Reading a nanobody interface with a DUF2249 protein

The starting design is a nanobody (VHH) of 121 residues, set against helices and loops of its target, a DUF2249 domain-containing protein from Burkholderiales. All structures and binding changes described here come from computational modelling, with nothing measured.

Target sequence: METEISLNACGLQPPEPMELVLEAISQLQPNQRLRMLIDREPRPLYRILDNNGFLHTTQERPDYLYEILIWHKT

Starting nanobody: QVQLQESGGGLVQPGSSLRLSCAASGFPSDDYYMAWVRQAPGKGPEWVSSISSDGGHIWYATSVKGRFSISRDNPSKTLYLQMNSLRPEDSAVYYCARLDYRDYFFAIDYRGQGTQVTVSS

A model of the two together, with the target as the first chain:
Amino acid sequence: METEISLNACGLQPPEPMELVLEAISQLQPNQRLRMLIDREPRPLYRILDNNGFLHTTQERPDYLYEILIWHKT
Amino acid sequence: QVQLQESGGGLVQPGSSLRLSCAASGFPSDDYYMAWVRQAPGKGPEWVSSISSDGGHIWYATSVKGRFSISRDNPSKTLYLQMNSLRPEDSAVYYCARLDYRDYFFAIDYRGQGTQVTVSS
Repeated sequence: METEISLNACGLQPPEPMELVLEAISQLQPNQRLRMLIDREPRPLYRILDNNGFLHTTQERPDYLYEILIWHKT
Repeated sequence: QVQLQESGGGLVQPGSSLRLSCAASGFPSDDYYMAWVRQAPGKGPEWVSSISSDGGHIWYATSVKGRFSISRDNPSKTLYLQMNSLRPEDSAVYYCARLDYRDYFFAIDYRGQGTQVTVSS
């Protein structure tokens, strides 16, 4: 059974978005999916995810926010 | 010039401990978040742990949480990684890294030459 964890990093200043994401992925369990909302596309994060065994999808919303789904690569 | 120099690696048996050090020079290291990254043969660099500039916030990859401990000593400009309960899958070159978070997310902008850790029976 897959569980979804929500994270809202909109409106935060560096380094807070980075700290929240690091905390979330460090605790994400194999049966969980992280849904992150953020107001700027976090391009450096994608390489970290790829190399640490995560997959992701990114959707730019009509309100200019980015919705990013993150889960463990099995 | 920015310089990061790792040391403390070696060949050990499973269950052993090692302590890695990273000497930083050529930049105001106590203003930066720092990280350890490792790379095993045939794999991309894997993030291991990060620490805030004052040492007050610490993060671990799930693969090492509970076994590894990151710390820093800002007066001596040194970053540490205490590695306990080592496993064969921890074998890699370990790099000390400076993080650049000016664009809301950390990217590694400098790393050292690395120190080899090999865990084998």

Numbering is sequential along each chain and follows no antibody scheme. In the binder's CDR3, Tyr101 lies against target Pro15 and Met18, while Tyr104, Phe105, Phe106 and Ala107 cover a mostly nonpolar surface that includes target Pro14, Pro17, Ile38, Pro44 and Ile48. Tyr33 in CDR1 and Trp59 in CDR2 meet the target helix carrying Glu19. In the framework, Pro45 and Trp47 make backbone hydrogen bonds to target Asn51 and Asn52, respectively.

Each variant is made from the current lead, the best design so far, and every swap is in the binder.

Q: What comes of p.Tyr104Leu/p.Ala107Tyr? In CDR3, Tyr104 rests against target Pro14 and Arg40, and Ala107 against target Pro44.

A: The variant is a far poorer predicted binder than the starting design and cannot be placed reliably on the target. Leucine may miss the ring's broad contact, or tyrosine may crowd a spot suited to alanine.

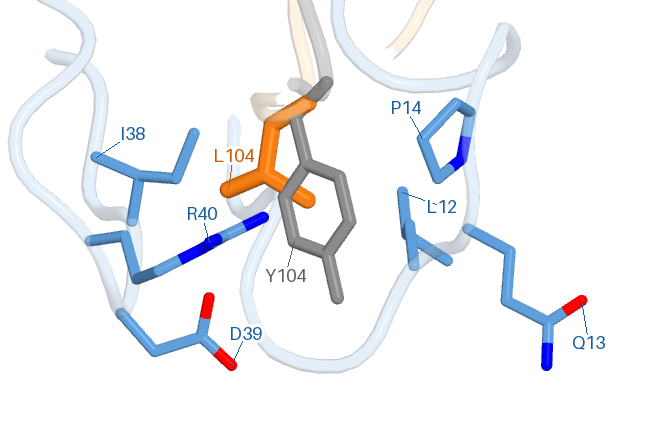
The p.Tyr104Leu swap, with the old side chain gray, the new one orange and target residues, including Pro14 and Arg40, blue. In every panel, a dashed line is a polar contact in that particular model; the text follows the consensus of the predictions, so the two can differ.

Q: How does p.Phe105Trp fare? This CDR3 phenylalanine sits among target Pro17, Ile38, Pro42 and Pro44.

A: It gives a poorer predicted binder, with no dependable pose. Tryptophan is also aromatic and largely nonpolar, so its greater size or different shape is the likely difficulty.

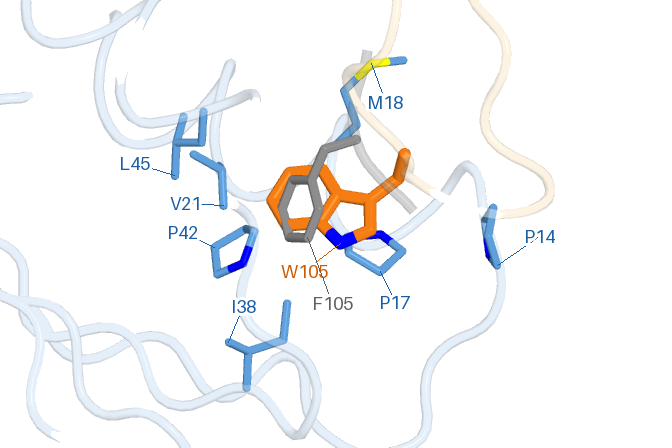
The p.Phe105Trp swap with target Pro17, Met18, Ile38 and Pro42.

Q: What about p.Tyr33Asn/p.Tyr104Lys? Tyr33 in CDR1 touches target Pro15, Met18 and Glu19, hydrogen bonding to the last, while binder Tyr104 meets target Pro14 and Arg40.

A: This is a much poorer predicted binder, and its placement is uncertain. Both aromatic surfaces are gone, and lysine may bring a positive charge close to target Arg40. Either swap could be responsible.

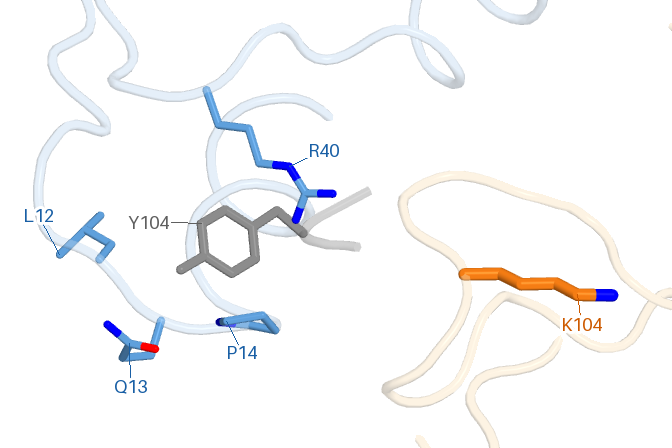
The p.Tyr104Lys swap, laid onto the earlier pose, near target Pro14 and Arg40.

Q: What does p.Arg102Val do, given that this CDR3 arginine only grazes target Pro14?

A: It makes a far poorer predicted binder that finds no clear pose. So faint a contact does not explain the loss, though arginine might help maintain the loop's shape.

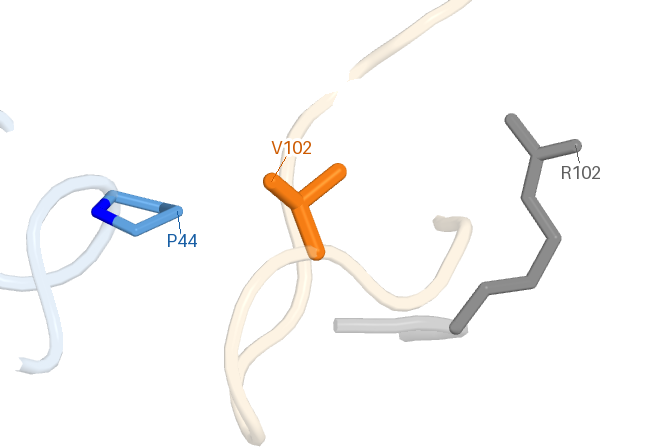
The p.Arg102Val swap, laid onto the earlier pose, with target Pro44.

Q: How does p.Tyr104Leu/p.Phe105Val compare? These adjacent CDR3 rings together cover target Pro14, Pro17, Ile38, Arg40, Pro42 and Pro44.

A: The pair yields a much poorer predicted binder, so the starting design remains the current lead. No reliable pose emerges. Shrinking both side chains may leave too little surface to cover this patch.

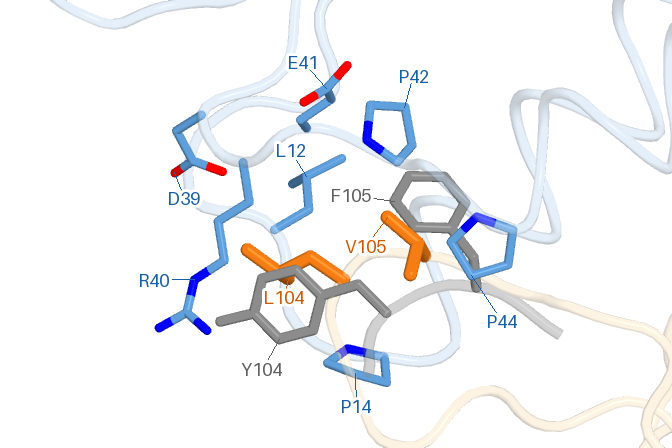
The p.Tyr104Leu/p.Phe105Val swaps with target Pro14, Arg40, Pro42 and Pro44.

Q: What follows from p.Tyr33Ile/p.Leu99Ile? Binder Tyr33 contacts target Pro15 and Met18 and hydrogen bonds to Glu19, whereas Leu99 in CDR3 has no consistent partner on the target.

A: The variant is a better predicted binder and becomes the current lead, carrying both swaps forward. Binder Ile33 still touches target Pro15 and Glu19 but gives up the hydrogen bond and Met18, which binder Ile99 now meets. Binder Tyr101 also gains target Pro14, and binder Ile108 gains target Ile48. A closer nonpolar fit may outweigh the lost bond, although neither swap can be credited alone.

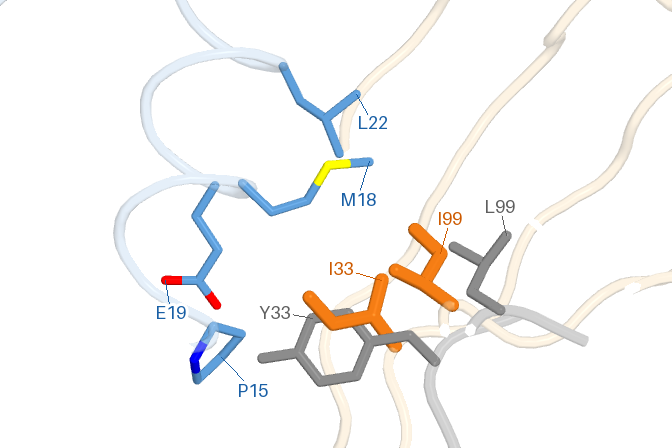
The p.Tyr33Ile/p.Leu99Ile swaps with target Pro15, Met18, Glu19 and Leu22.

Q: What happens with p.Trp59Gln/p.Phe105Val? Trp59 in CDR2 lies across target Glu19, Leu22 and Glu23, with a hydrogen bond to Glu23. Binder Phe105 now touches target Pro17, Ile38 and Pro42.

A: A far poorer predicted binder results, without a trustworthy pose. Glutamine can hydrogen bond but lacks tryptophan's broad face, and valine has less reach than phenylalanine, so two separate patches may loosen together.

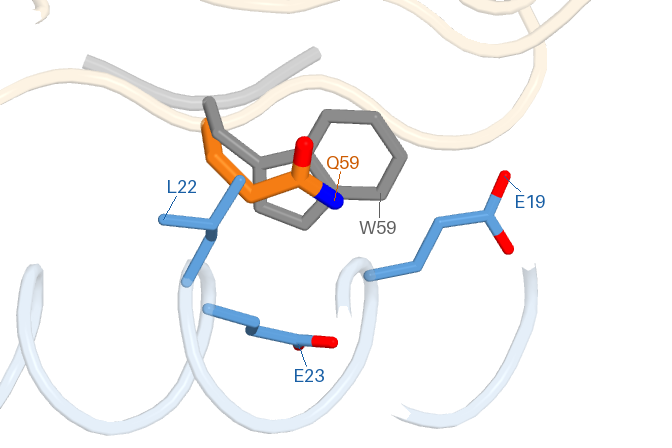
The p.Trp59Gln swap with target Glu19, Leu22 and Glu23.

Q: Where does p.Phe105Leu/p.Ala107Tyr leave the design? Binder Phe105 contacts target Pro17, Ile38 and Pro42, and binder Ala107 now just brushes target Pro44.

A: It is a much poorer predicted binder, and its position is unresolved. Both variants with tyrosine at binder position 107 have lost ground, which hints at crowding, but each carries another swap too.

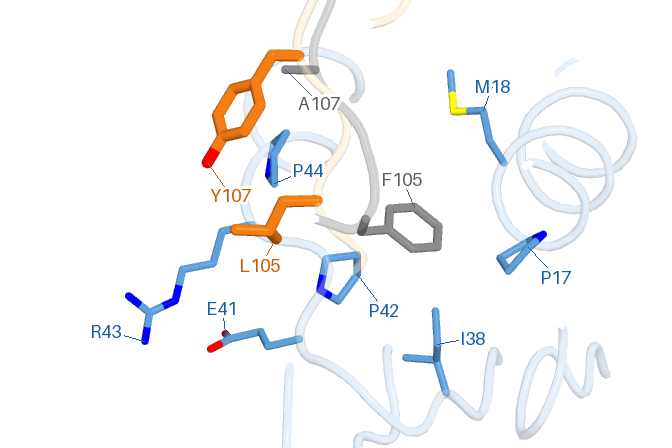
The p.Phe105Leu/p.Ala107Tyr swaps, laid onto the earlier pose, with target Pro17, Ile38, Pro42 and Pro44.

Q: What is the effect of p.Ser52Arg/p.Tyr101Asn? Ser52 in CDR2 has a glancing contact with target Glu19, and Tyr101 in CDR3 leans on target Pro14 and Pro15.

A: Together they make a better predicted binder, and both pass into the current lead. Binder Asn101 keeps target Pro15. Binder Arg52 still only skims target Glu19, so although the charges are complementary, no salt bridge is evident. Elsewhere, binder His57 gains a hydrogen bond to target Glu23, and binder Phe105 and Phe106 reach target Arg40 and Ile38, respectively. The benefit may come from this wider resettling.

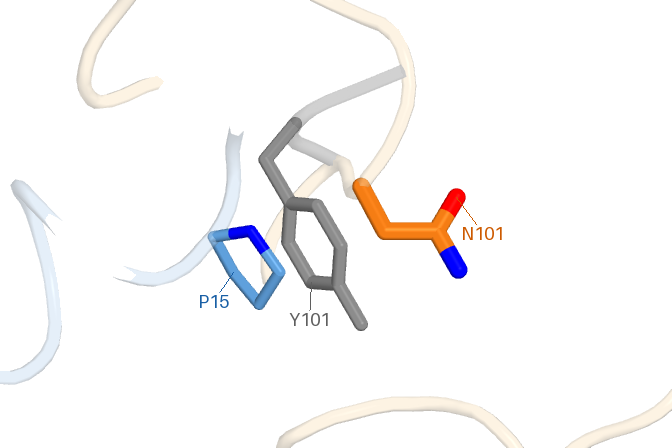
The p.Tyr101Asn swap beside target Pro15, with the old binder laid onto the new pose.

Q: How does p.Phe105Leu fare by itself? In the current lead, Phe105 touches target Ile38, Arg40 and Pro42.

A: This variant is a better predicted binder and takes over as the current lead. Binder Leu105 lies against target Pro14, Pro17 and Arg40, while the neighbouring binder Phe106 covers target Ile38 and Pro42. Leucine may preserve nonpolar contact while leaving that ring more room. The same swap lost ground alongside p.Ala107Tyr, which adds suspicion to the tyrosine, although the surrounding design has also changed.

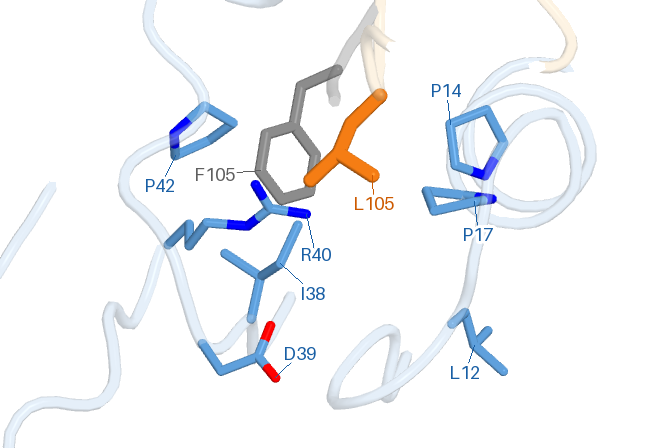
The p.Phe105Leu swap with target Pro14, Pro17, Ile38, Arg40 and Pro42.

Q: What about p.His57Asn/p.Phe106Tyr? His57 in CDR2 hydrogen bonds to target Glu23, and Phe106 in CDR3 nestles among target Pro17, Met18, Val21, Ile38, Pro42 and Leu45.

A: The result is a far poorer predicted binder with no settled pose. A hydroxyl is costly to bury in a nonpolar pocket, and asparagine may not reach target Glu23. The two effects cannot be separated here.

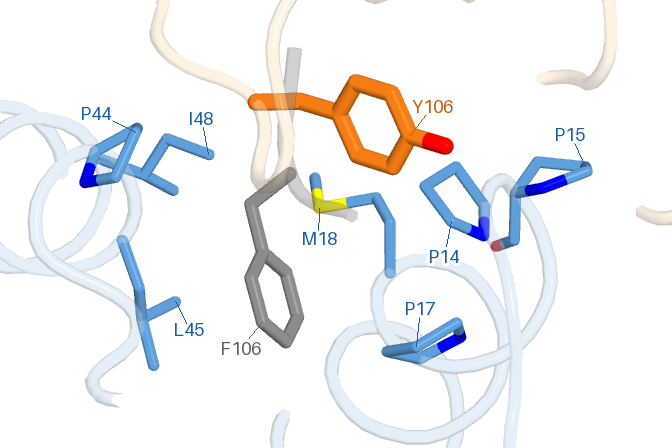
The p.Phe106Tyr swap with target Pro17, Met18, Leu45 and Ile48.

Q: What comes of p.His57Thr/p.Asn101Tyr? Binder His57 bonds to target Glu23, and binder Asn101 rests on target Pro15.

A: It is a much poorer predicted binder. Binder Thr57 makes no lasting contact, while the restored Tyr101 touches target Pro15 and Met18. Losing the bond to target Glu23 is a plausible cause, but the returning ring may also disturb the fit despite its added contact.

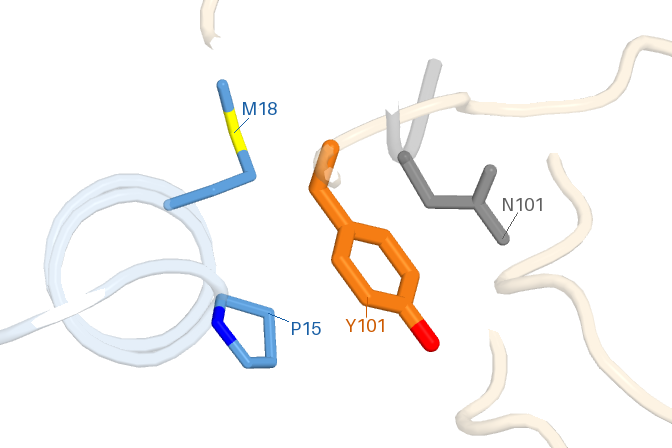
The p.Asn101Tyr swap near target Pro15 and Met18, with the old binder laid onto the new pose.

Q: How does p.Asp103Tyr/p.Ile108Ala compare? In CDR3, Asp103 scarcely reaches target Pro14, and Ile108 sits against target Met18 and Ile48.

A: These swaps produce a far poorer predicted binder. Tyr103 still only brushes target Pro14, and Ala108 has no stable contact. Binder Tyr104 gains target Arg40, but binder Ile33 loses target Glu19 and binder Leu105 loses target Pro14. Trimming the isoleucine may remove a nonpolar support, though the other swap could contribute.

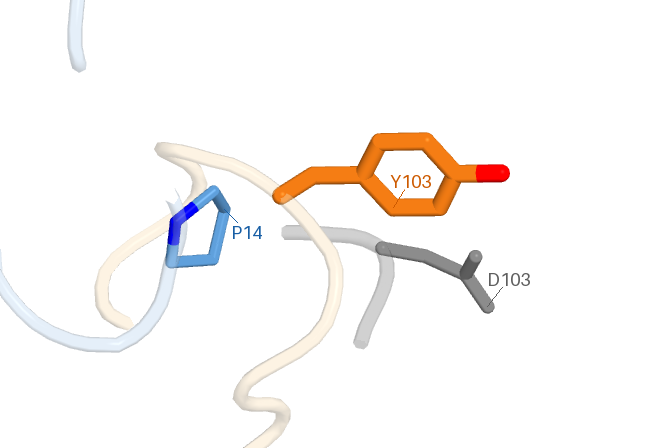
The p.Asp103Tyr swap beside target Pro14.

Q: What happens with p.Leu105Val/p.Phe106Ile? Binder Leu105 meets target Pro14, Pro17 and Arg40, while binder Phe106 occupies the pocket around target Val21, Ile38 and Leu45.

A: The variant is a much poorer predicted binder and has no convincing placement. Both new residues are nonpolar, but they are smaller and branch close to the backbone, so they may underfill the site or alter the loop.

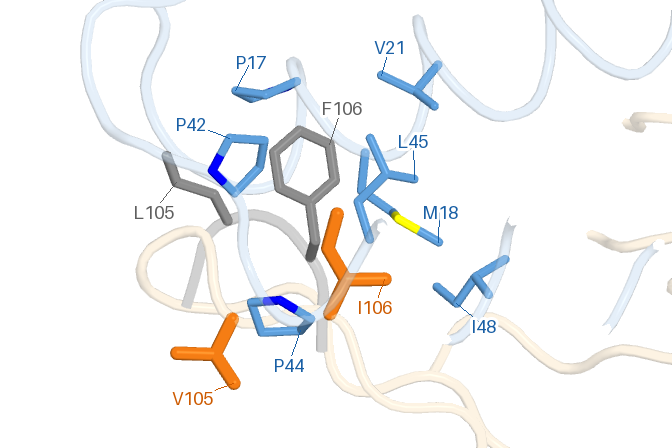
The p.Leu105Val/p.Phe106Ile swaps with target Pro17, Met18, Val21, Pro42 and Leu45.

Q: What does p.Trp59Arg do? Binder Trp59 spans target Leu22 and the acidic Glu19 and Glu23, hydrogen bonding to Glu23.

A: It gives a far poorer predicted binder whose pose is uncertain. A positive charge looks suited to the glutamates, but a flexible arginine probably cannot replace a rigid ring that also covers target Leu22.

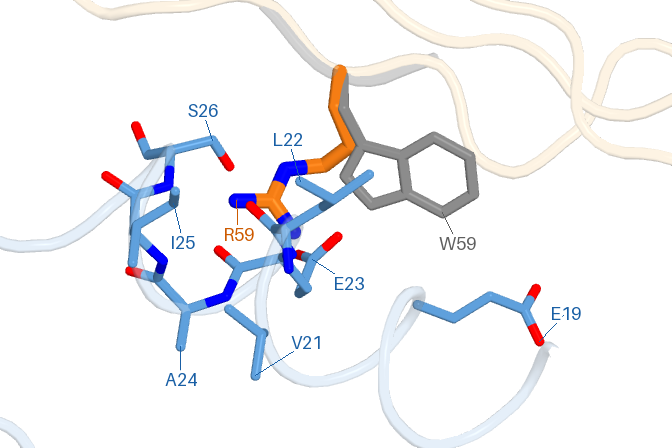
The p.Trp59Arg swap, laid onto the earlier pose, with target Glu19, Leu22 and Glu23.

Q: What follows from p.Ile108Thr, where the binder's isoleucine touches target Met18 and Ile48?

A: A much poorer predicted binder emerges, lacking a reliable pose. Threonine keeps the branching but is shorter and polar. Together with the alanine variant, this suggests that the position needs hydrophobic bulk.

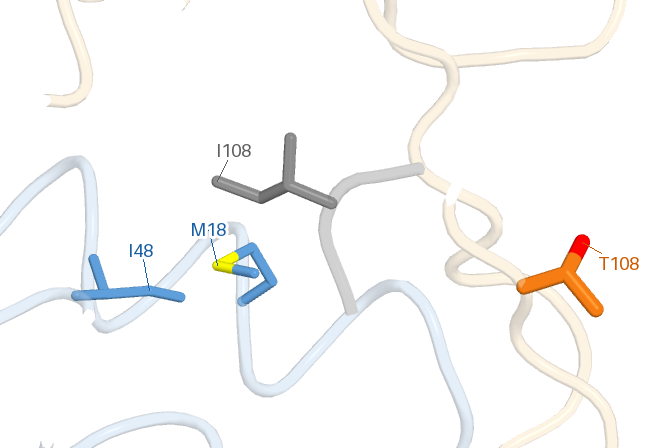
The p.Ile108Thr swap, laid onto the earlier pose, with target Met18 and Ile48.

Q: How does p.Ile33His fare? This CDR1 isoleucine lies against target Pro15 and Glu19.

A: The variant is a far poorer predicted binder and cannot be positioned with confidence. Tyrosine was accommodated here in the starting design, so size alone is an unlikely explanation. Histidine's polar ring may suit target Pro15 less well than isoleucine does.

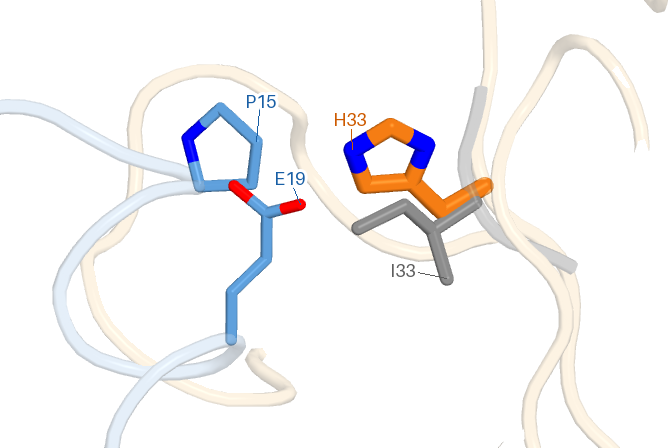
The p.Ile33His swap, laid onto the earlier pose, with target Pro15 and Glu19.

Q: What is the effect of p.Asn101Asp/p.Phe106Pro? Binder Asn101 touches target Pro15, and binder Phe106 fills the pocket that includes target Met18, Val21 and Leu45.

A: This is a much poorer predicted binder, with no clear pose. Proline removes the ring and constrains the backbone, while aspartate adds a negative charge near an acidic target helix. Either could upset the fit.

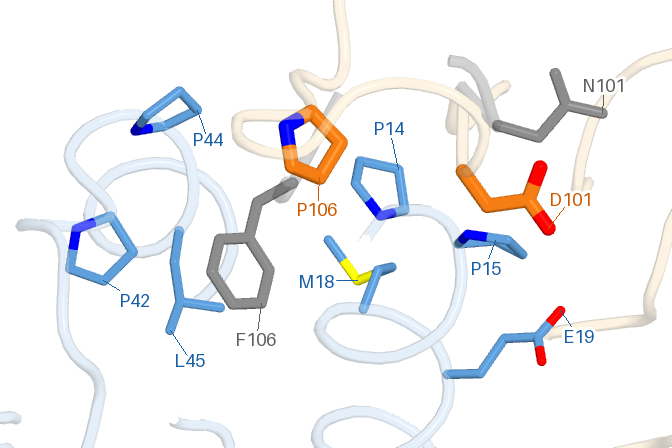
The p.Asn101Asp/p.Phe106Pro swaps with target Pro15, Met18, Glu19, Pro42 and Leu45.

The best design overall carries p.Tyr33Ile/p.Ser52Arg/p.Leu99Ile/p.Tyr101Asn/p.Phe105Leu. It is a far better predicted binder than the starting design, and its interface is modelled with confidence.

Its sequence: QVQLQESGGGLVQPGSSLRLSCAASGFPSDDYIMAWVRQAPGKGPEWVSSIRSDGGHIWYATSVKGRFSISRDNPSKTLYLQMNSLRPEDSAVYYCARIDNRDYLFAIDYRGQGTQVTVSS

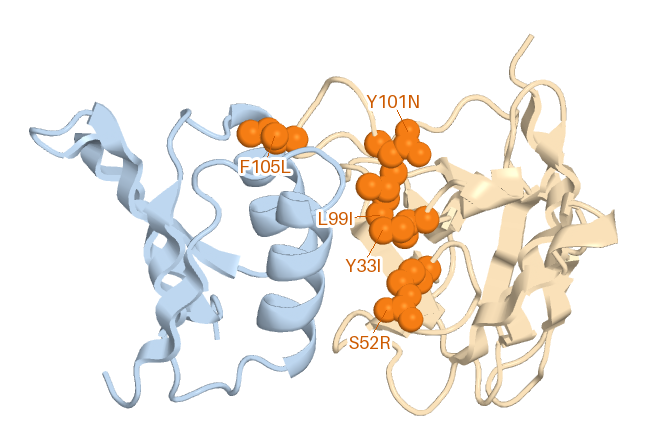
The whole final complex, with the target pale blue, the binder pale orange and the side chains that differ from the start as orange spheres.

Against this target, the predictions favor a closely fitted nonpolar CDR3. Binder Phe106 fills the pocket formed by target Pro17, Met18, Val21, Ile38, Pro42 and Leu45, with leucine preferred beside it at position 105 in the improved design. Binder Ile99 and Ile108 both meet target Met18, and Ile108 also reaches target Ile48. Binder Ile33 and a compact Asn101 cover target Pro15, though each arrived with another swap.

Along the target's acidic helix, the predictions favor the binder's broad Trp59 ring over target Leu22, with both Trp59 and His57 hydrogen bonding to target Glu23. Framework Pro45, Trp47 and Lys65 add hydrogen bonds to target Asn51, Asn52 and the backbone of Ser26, respectively.

Single swaps argue against histidine at binder position 33, arginine at 59, valine at 102, tryptophan at 105 and threonine at 108. With less certainty, paired swaps also argue against replacing binder His57, Tyr104 or Phe106, shrinking position 105 to valine, or putting tyrosine at 107.